The starting design is a helical minibinder of 65 residues, modelled against the Defective in cullin neddylation protein from Pichia. It rests on the target mainly through its second and fourth helices. All structures here are computed, and the effect of each replacement is inferred from those predictions rather than measured.

Target sequence: MGKRKSGLEVTALTPPFYTSPIGSNAYNIPEEYEAILLDIYTRYTEEKPDIHLSDITKLLVDEIGIPENLVPKGDELTSWLIPGTDILDFEKWLYKGYFYLLLREHIDEVDMIWEDLWITLDPKIIEKGDLRSKRLYLTHINKLISVGKIDANSIGMLQTGGGGKVYVDFIDFFKLLGRIGAFS

Starting binder: MTKEEAFRFLSQYGSETNIEHFFSFLELAGYDLDELFGRLTPEEILERFQNFRKFKEELLGRDDQ

From binder helix 2, Phe25 and Leu28 lie against target Thr160 and Leu176, while His21 and Ser24 hydrogen-bond to target Ser184 and Arg179, respectively. From helix 4, Phe52, Phe55, Leu59 and Leu60 cover a hydrophobic surface that includes target Leu117, Met157, Leu158, Phe173 and Ile180. Beside them, binder Lys54 and Glu58 meet the target loop carrying Asp151. Binder helix 1 touches target Pro21 and Ile22.

Each step changes the binder and is compared with the reference, the best design up to that point. Residue numbers above 65 always belong to the target.

Step 1 combines p.Glu27Arg and p.Phe55Glu, which would seem to leave predicted affinity for the target much lower. In the reference, Phe55 sits against target Ser154, Met157, Leu158 and Ile180, whereas Glu27 only grazes Arg179. The variant has no reliable placement on the target. A carboxylate in a largely nonpolar site is a likely cause, although an arginine near target Arg179 could add repulsion.

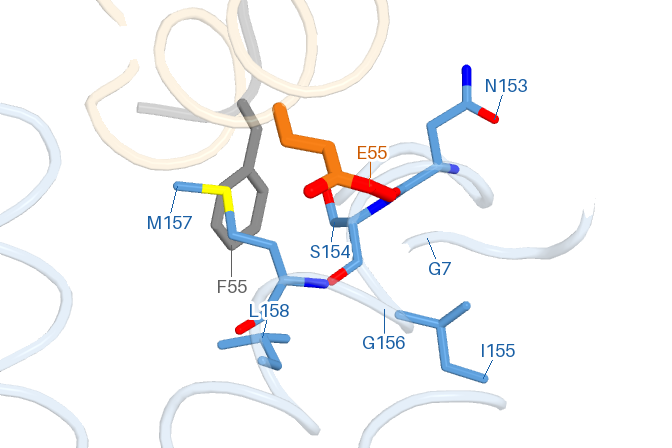
The site of p.Phe55Glu, with the old side chain in gray, the new one in orange and target residues, including Ser154, Met157 and Leu158, in blue. Throughout, dashed lines are the polar contacts of just the one model drawn; the text follows the consensus of the predictions, so the two can differ.

In step 2, following p.Lys3Arg and p.Glu58Tyr, the complex shows impaired predicted binding. Arg3 does not keep the lysine's contact with target Pro21. Tyr58 still lies against Ile150 and Asp151, but lacks the glutamate's hydrogen bonds to Ser154 and the Asp151 backbone. Packing of Lys54 against Asp151 and of Leu59 against Ile113 also goes. The target loop may prefer a compact hydrogen-bonding partner, though the two replacements cannot be separated.

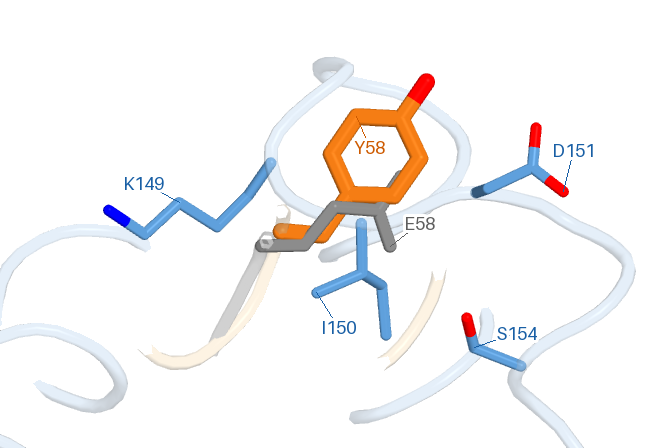
Binder p.Glu58Tyr beside target Lys149, Ile150, Asp151 and Ser154.

Taken as a pair, p.Phe52Met and p.Phe55Tyr in step 3 appear to disfavor modelled binding strongly. Both phenylalanines touch target Ile180 in the reference, and the variant finds no well-defined position. Methionine trades a rigid ring for a flexible chain, while tyrosine adds a hydroxyl that may be hard to accommodate near Met157 and Leu158.

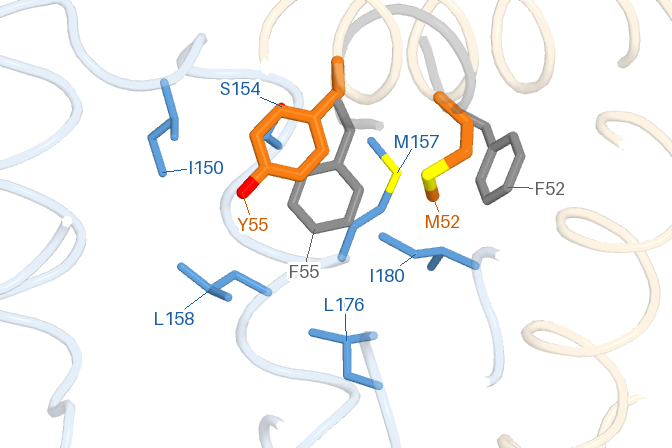
Binder p.Phe52Met and p.Phe55Tyr, overlaid on the reference pose near target Met157, Leu158 and Ile180.

Carrying p.Phe23Tyr and p.Leu60Glu, the predicted complex of step 4 appears far less stable than the reference. Binder Phe23 originally touches target Pro21, and Leu60 covers Ile180 and Ala182. The new arrangement is too uncertain to yield contacts. Placing a charge against those nonpolar residues is plausibly more costly than adding a hydroxyl at position 23.

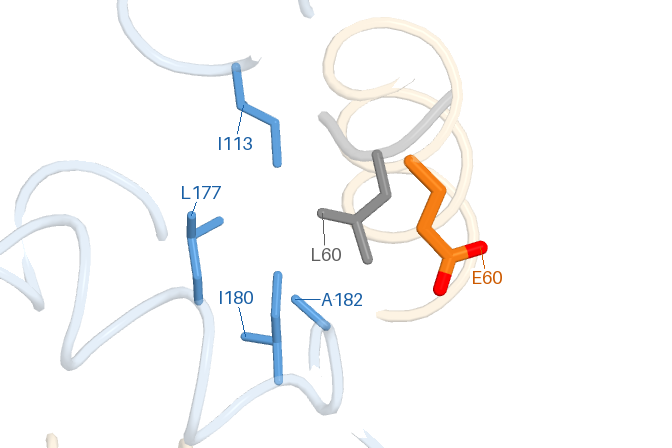
Binder p.Leu60Glu, overlaid on the reference pose among target Ile113, Leu177, Ile180 and Ala182.

In step 5, the variant with p.Phe55Tyr and p.Arg62Trp is predicted to be a much worse binder than the reference. The replacements affect the ring lying on target Met157 and Leu158 and a binder loop residue that hydrogen-bonds to the Ala182 backbone. No dependable binding mode emerges. Tyr55 is shared with step 3, which casts suspicion on its hydroxyl, but it has a companion replacement both times.

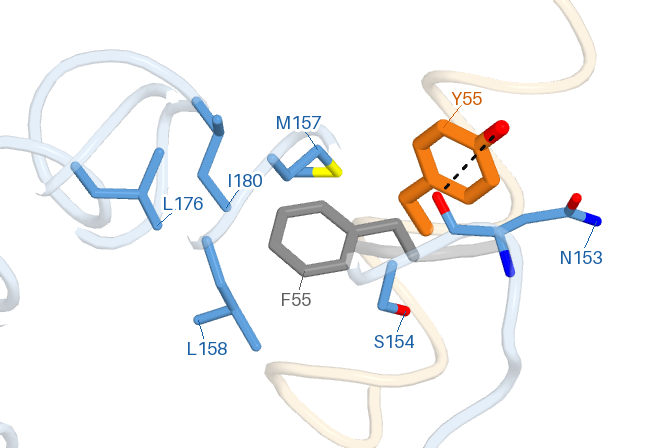
Binder p.Phe55Tyr with target Ser154, Met157, Leu158 and Ile180.

It would seem that p.Phe55Leu, alone in step 6, leaves computed affinity much lower. Leucine is hydrophobic, yet the binder can no longer be placed with confidence. The loss belongs to position 55 and suggests that nonpolar character is not enough: the surface formed by target Ser154, Met157, Leu158 and Ile180 seems to suit the size and flat shape of a phenyl ring.

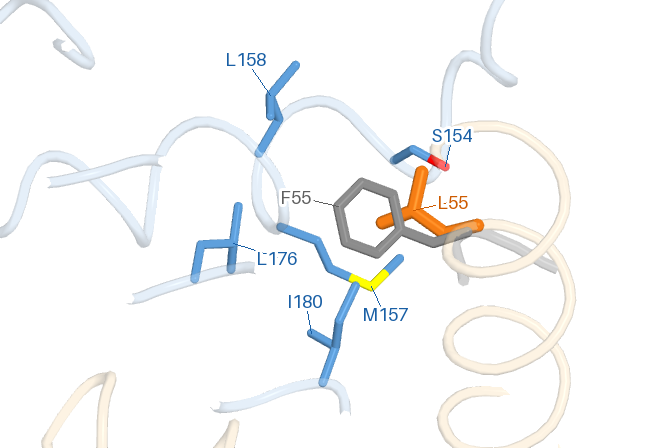
Binder p.Phe55Leu, overlaid on the reference pose against target Ser154, Met157, Leu158 and Ile180.

Following p.Lys56Tyr and p.Leu60Ile in step 7, the complex shows severely impaired predicted binding. In the reference, Lys56 lies along target Ile180 and hydrogen-bonds to its backbone, with Leu60 against Ile180 and Ala182. The variant's position is unresolved. Tyrosine may be unable to reproduce the lysine's bond, or isoleucine, which branches nearer the backbone, may fit poorly.

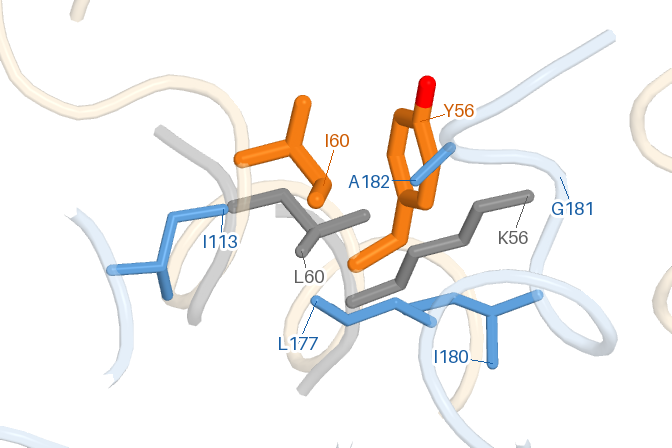
Binder p.Lys56Tyr and p.Leu60Ile around target Ile180, Gly181 and Ala182.

Taken together, p.Glu27Asp and p.Phe55Trp in step 8 appear to disfavor binding in the prediction. Asp27 turns a glancing contact with target Arg179 into a salt bridge and touches target Tyr18. Trp55 keeps Met157 and Ile180 but exchanges Ser154 and Leu158 for Ile150 and Asp151. The binder shifts, and its Phe25 leaves Thr160 and Leu176 while gaining Asn153. The larger ring may not seat as phenylalanine does, and the new salt bridge is not enough to put the pair ahead.

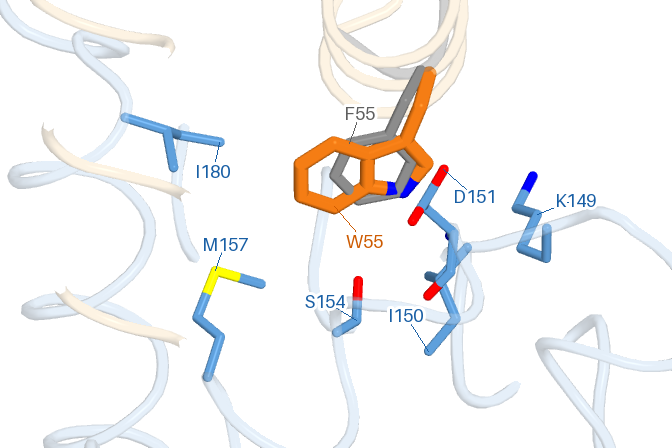
Binder p.Phe55Trp near target Ile150, Asp151, Met157 and Ile180, with the old binder overlaid on the new pose.

Carrying p.Phe7Leu and p.Ala29Leu, the modelled complex of step 9 appears less stable than the reference. Leu7 loses the phenylalanine's contact with target Ile22. Leu29 rests on Thr160, which alanine hardly reaches, but the binder moves and its Phe25 loses that same threonine. Either the smaller residue in helix 1 or the added bulk in helix 2 could be responsible.

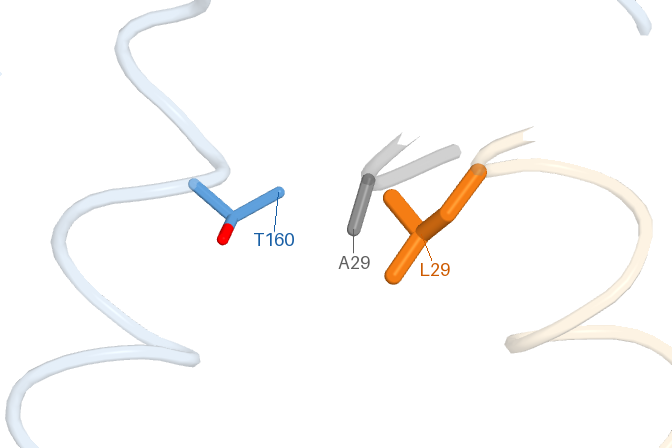
Binder p.Ala29Leu next to target Thr160.

In step 10, the variant with p.Phe25Asp and p.Leu60Gln is expected to bind the target far more weakly than the reference. Phe25 ordinarily covers target Met157, Thr160 and Leu176, and Leu60 covers Ile180 and Ala182. With both made polar, no convincing placement remains, probably because each of the main helices gives up hydrophobic contact.

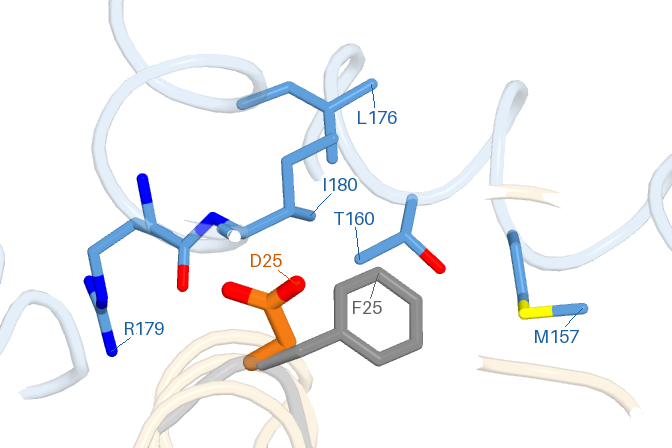
Binder p.Phe25Asp, overlaid on the reference pose by target Met157, Thr160 and Leu176.

Step 11 introduces p.Leu28Met and p.Glu58Gln, which would seem to leave predicted affinity higher. Met28 keeps the leucine's contacts with target Leu176 and Arg179, though not Thr160. Gln58 loses the bond to Ser154, retains the one to the Asp151 backbone and adds one to the Asp151 side chain. A neutral amide can donate a hydrogen bond where glutamate sets one negative charge beside another, an attractive explanation that this pairing cannot prove. As the binder shifts, Asn51 gains a hydrogen bond to target Asn153 and Arg62 a salt bridge with Glu109. Both replacements enter the reference.

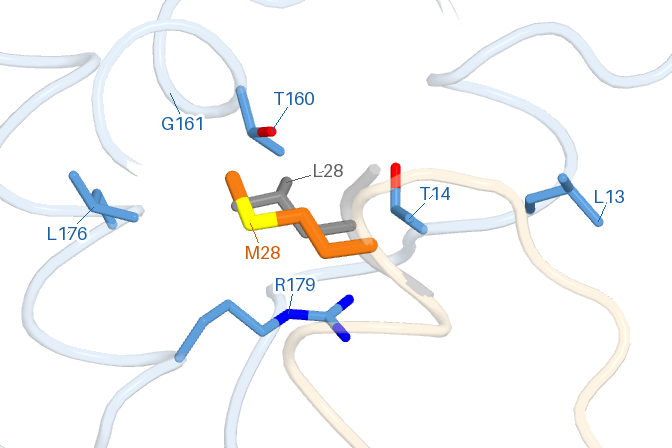
Binder p.Leu28Met among target Thr160, Gly161, Leu176 and Arg179.

Following p.Thr17Arg and p.His21Tyr in step 12, the complex shows essentially unchanged predicted binding. Arg17 reaches target Ser184 with a hydrogen bond, where threonine has no lasting contact. Tyr21 does much the same job as histidine, lying on Ile180 and Gly181 and bonding to Ser184, against which it also packs. The pose moves and Leu59 loses Ile113. The added contacts bring no clear gain, and neither replacement is kept.

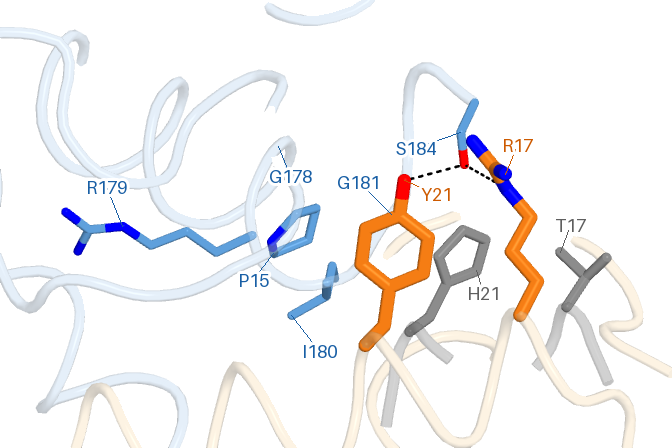
Binder p.Thr17Arg and p.His21Tyr near target Ile180, Gly181 and Ser184.

Taken on its own, p.Lys3Asn in step 13 appears to favor modelled binding. Neither the lysine in the current reference nor the asparagine touches the target consistently. The binder repositions, with Phe52 losing target Met157 and Leu59 losing Ile113, so the contacts do not explain the gain. Asn3 is carried forward.

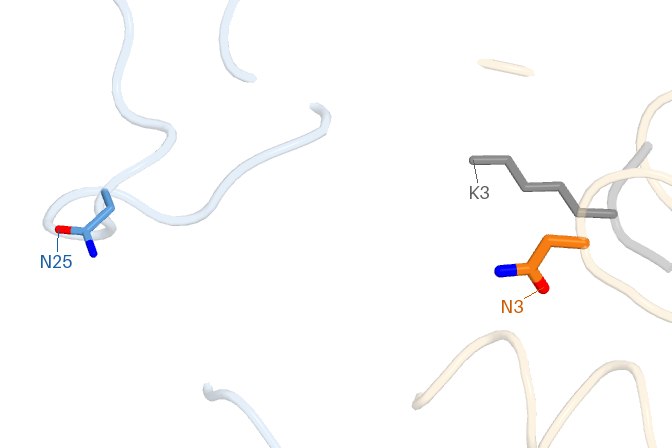
Binder p.Lys3Asn with target Asn25.

Carrying p.Glu4Ala and p.Phe25Ile, the computed complex of step 14 appears more stable than the reference. Position 4 has no persistent target contact before or after. Ile25 keeps Met157, Leu176 and Ile180 while giving up Thr160, and in the adjusted pose Phe52 regains Met157. A smaller hydrophobic residue may let the helices settle better, and alanine may stabilize helix 1, but their shares are unknown. Both join the reference.

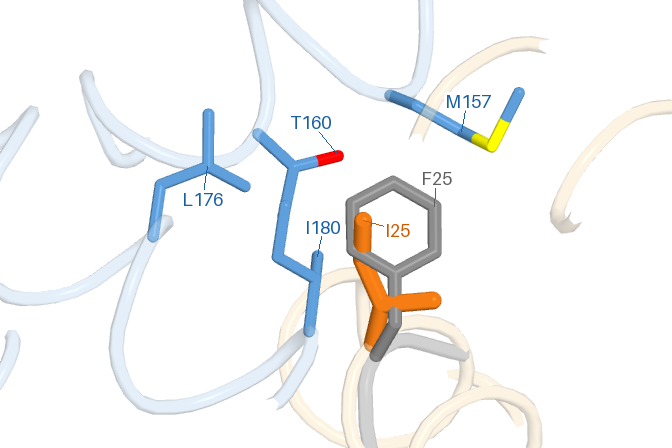
Binder p.Phe25Ile against target Met157, Thr160, Leu176 and Ile180, with the old binder overlaid on the new pose.

In step 15, the variant with p.Ser24Gln and p.Gln58Ile is predicted to be a much poorer binder than the reference. Ser24 hydrogen-bonds to target Arg179 through both backbone and side chain, whereas the longer glutamine only brushes it. Ile58 still touches Ile150 but makes no hydrogen bonds to Asp151. The binder shifts, His21 loses its bond to Ser184 and Ile25 leaves Ile180. Losing polar anchors on both helices probably accounts for the drop.

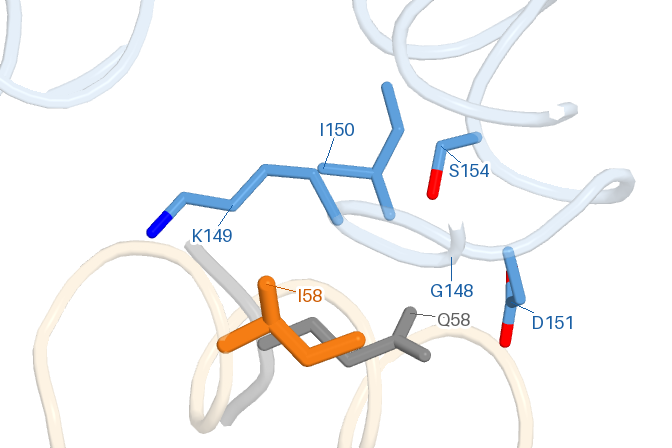
Binder p.Gln58Ile beside target Lys149, Ile150, Asp151 and Ser154.

It would seem that p.Leu59Tyr and p.Gln65Lys, in step 16, leave expected affinity far lower. Leu59 nestles against target Leu117 and Phe173 in the reference, while the terminal Gln65 has no regular partner. The variant cannot be positioned reliably. A bulky ring with a polar tip in the leucine's hydrophobic site is the likelier cause, though it is not tested alone.

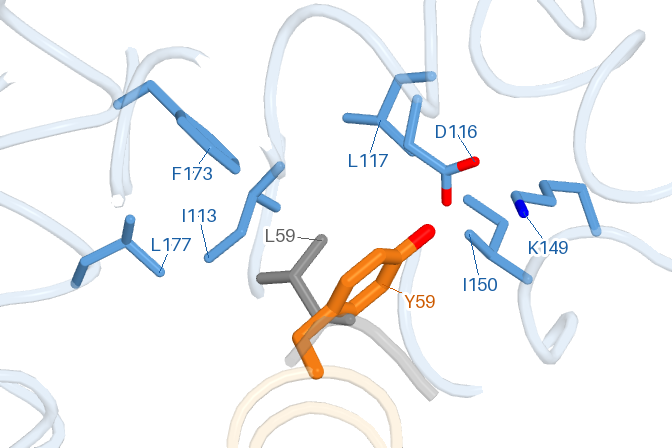
Binder p.Leu59Tyr among target Ile113, Leu117, Phe173 and Leu177.

Following p.Glu27Thr in step 17, modelled binding is about where it was. Glu27 has no sustained contact in the reference, and threonine gains a hydrogen bond to target Arg179. That arginine is already engaged by binder Ser24, so another polar partner may add little over water. The reference keeps Glu27.

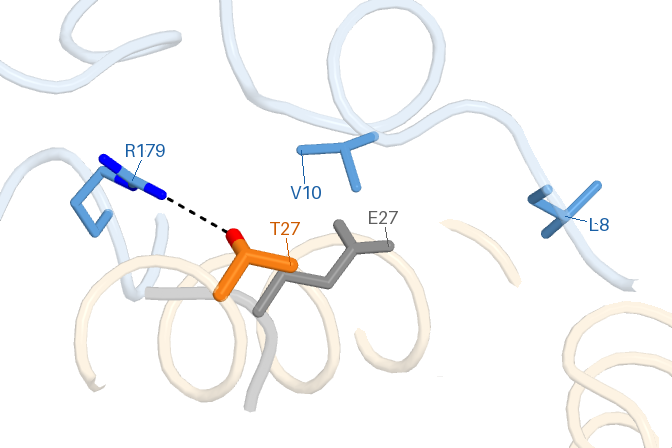
Binder p.Glu27Thr with target Leu8, Val10 and Arg179.

Taken together, p.Phe55Leu and p.Gln58Ile in step 18 appear to disfavor predicted binding heavily. Leu55 touches target Ser154, Met157 and Leu158, just as phenylalanine does, and Ile58 lies against Lys149 and Ile150 without the glutamine's bonds to Asp151. In the shifted pose, Asn51 loses its bond to Asn153, and Ile25 and Lys56 no longer pack against Ile180. Both replacements may contribute, and step 6 suggests that leucine fits less well even if it reaches the same neighbors.

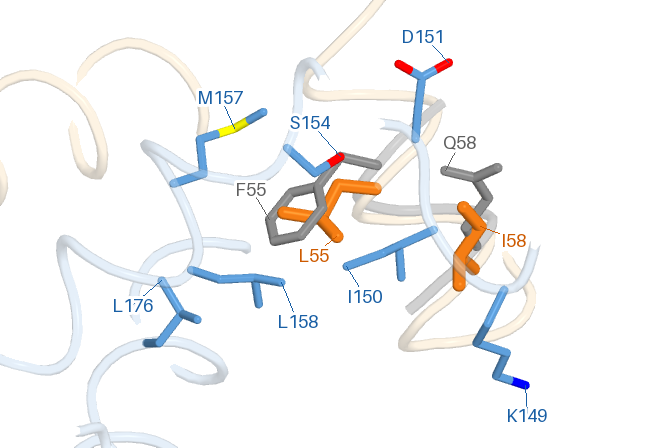
Binder p.Phe55Leu and p.Gln58Ile near target Ile150, Asp151, Ser154, Met157 and Leu158.

The best design overall is the reference from step 14, which carries p.Lys3Asn, p.Glu4Ala, p.Phe25Ile, p.Leu28Met and p.Glu58Gln. It is predicted to bind far better than the starting design, with a confidently modelled interface.

Final binder: MTNAEAFRFLSQYGSETNIEHFFSILEMAGYDLDELFGRLTPEEILERFQNFRKFKEQLLGRDDQ

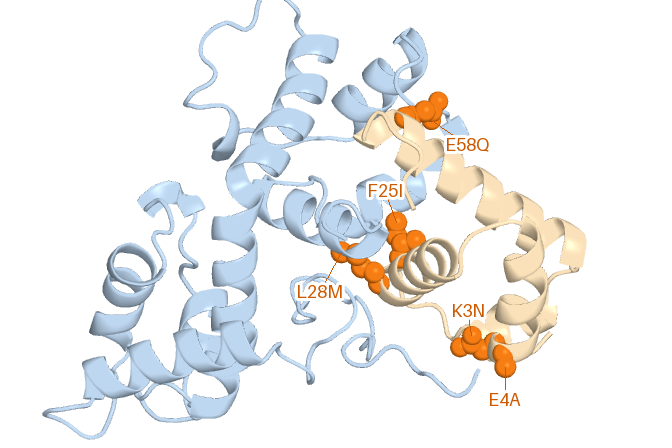
The whole final complex, with the target in pale blue, the binder in pale orange and side chains that differ from the start as orange spheres.

The predictions favor a binder that covers the target surface around Met157, Leu176 and Ile180 with closely fitted hydrophobic side chains. On helix 4, that means phenylalanine at position 55, the best-supported preference, along with Phe52 against Met157 and Ile180, Leu59 against Leu117 and Phe173, and Leu60 against Ile180 and Ala182. On helix 2, they favor medium-sized nonpolar residues, Ile25 and Met28, though each arrives with another replacement.

Around this core, the favored design has matched polar partners: a neutral amide at 58 and a lysine at 54 for target Asp151, a small serine at 24 for Arg179, Asn51 for Asn153, Lys56 for the Ile180 backbone, and a hydrogen-bonding ring at 21 for Ser184. Extra hydrogen bonds from positions 17 and 27 bring no evident benefit, while Asn3 helps for reasons the contacts do not reveal. The predictions argue against leucine at 55 and, on the evidence of paired replacements, against a larger or more polar residue there, charged or polar residues at 25 and 60, tyrosine at 59, and side chains at 24, 56 or 58 that give up the existing hydrogen bonds.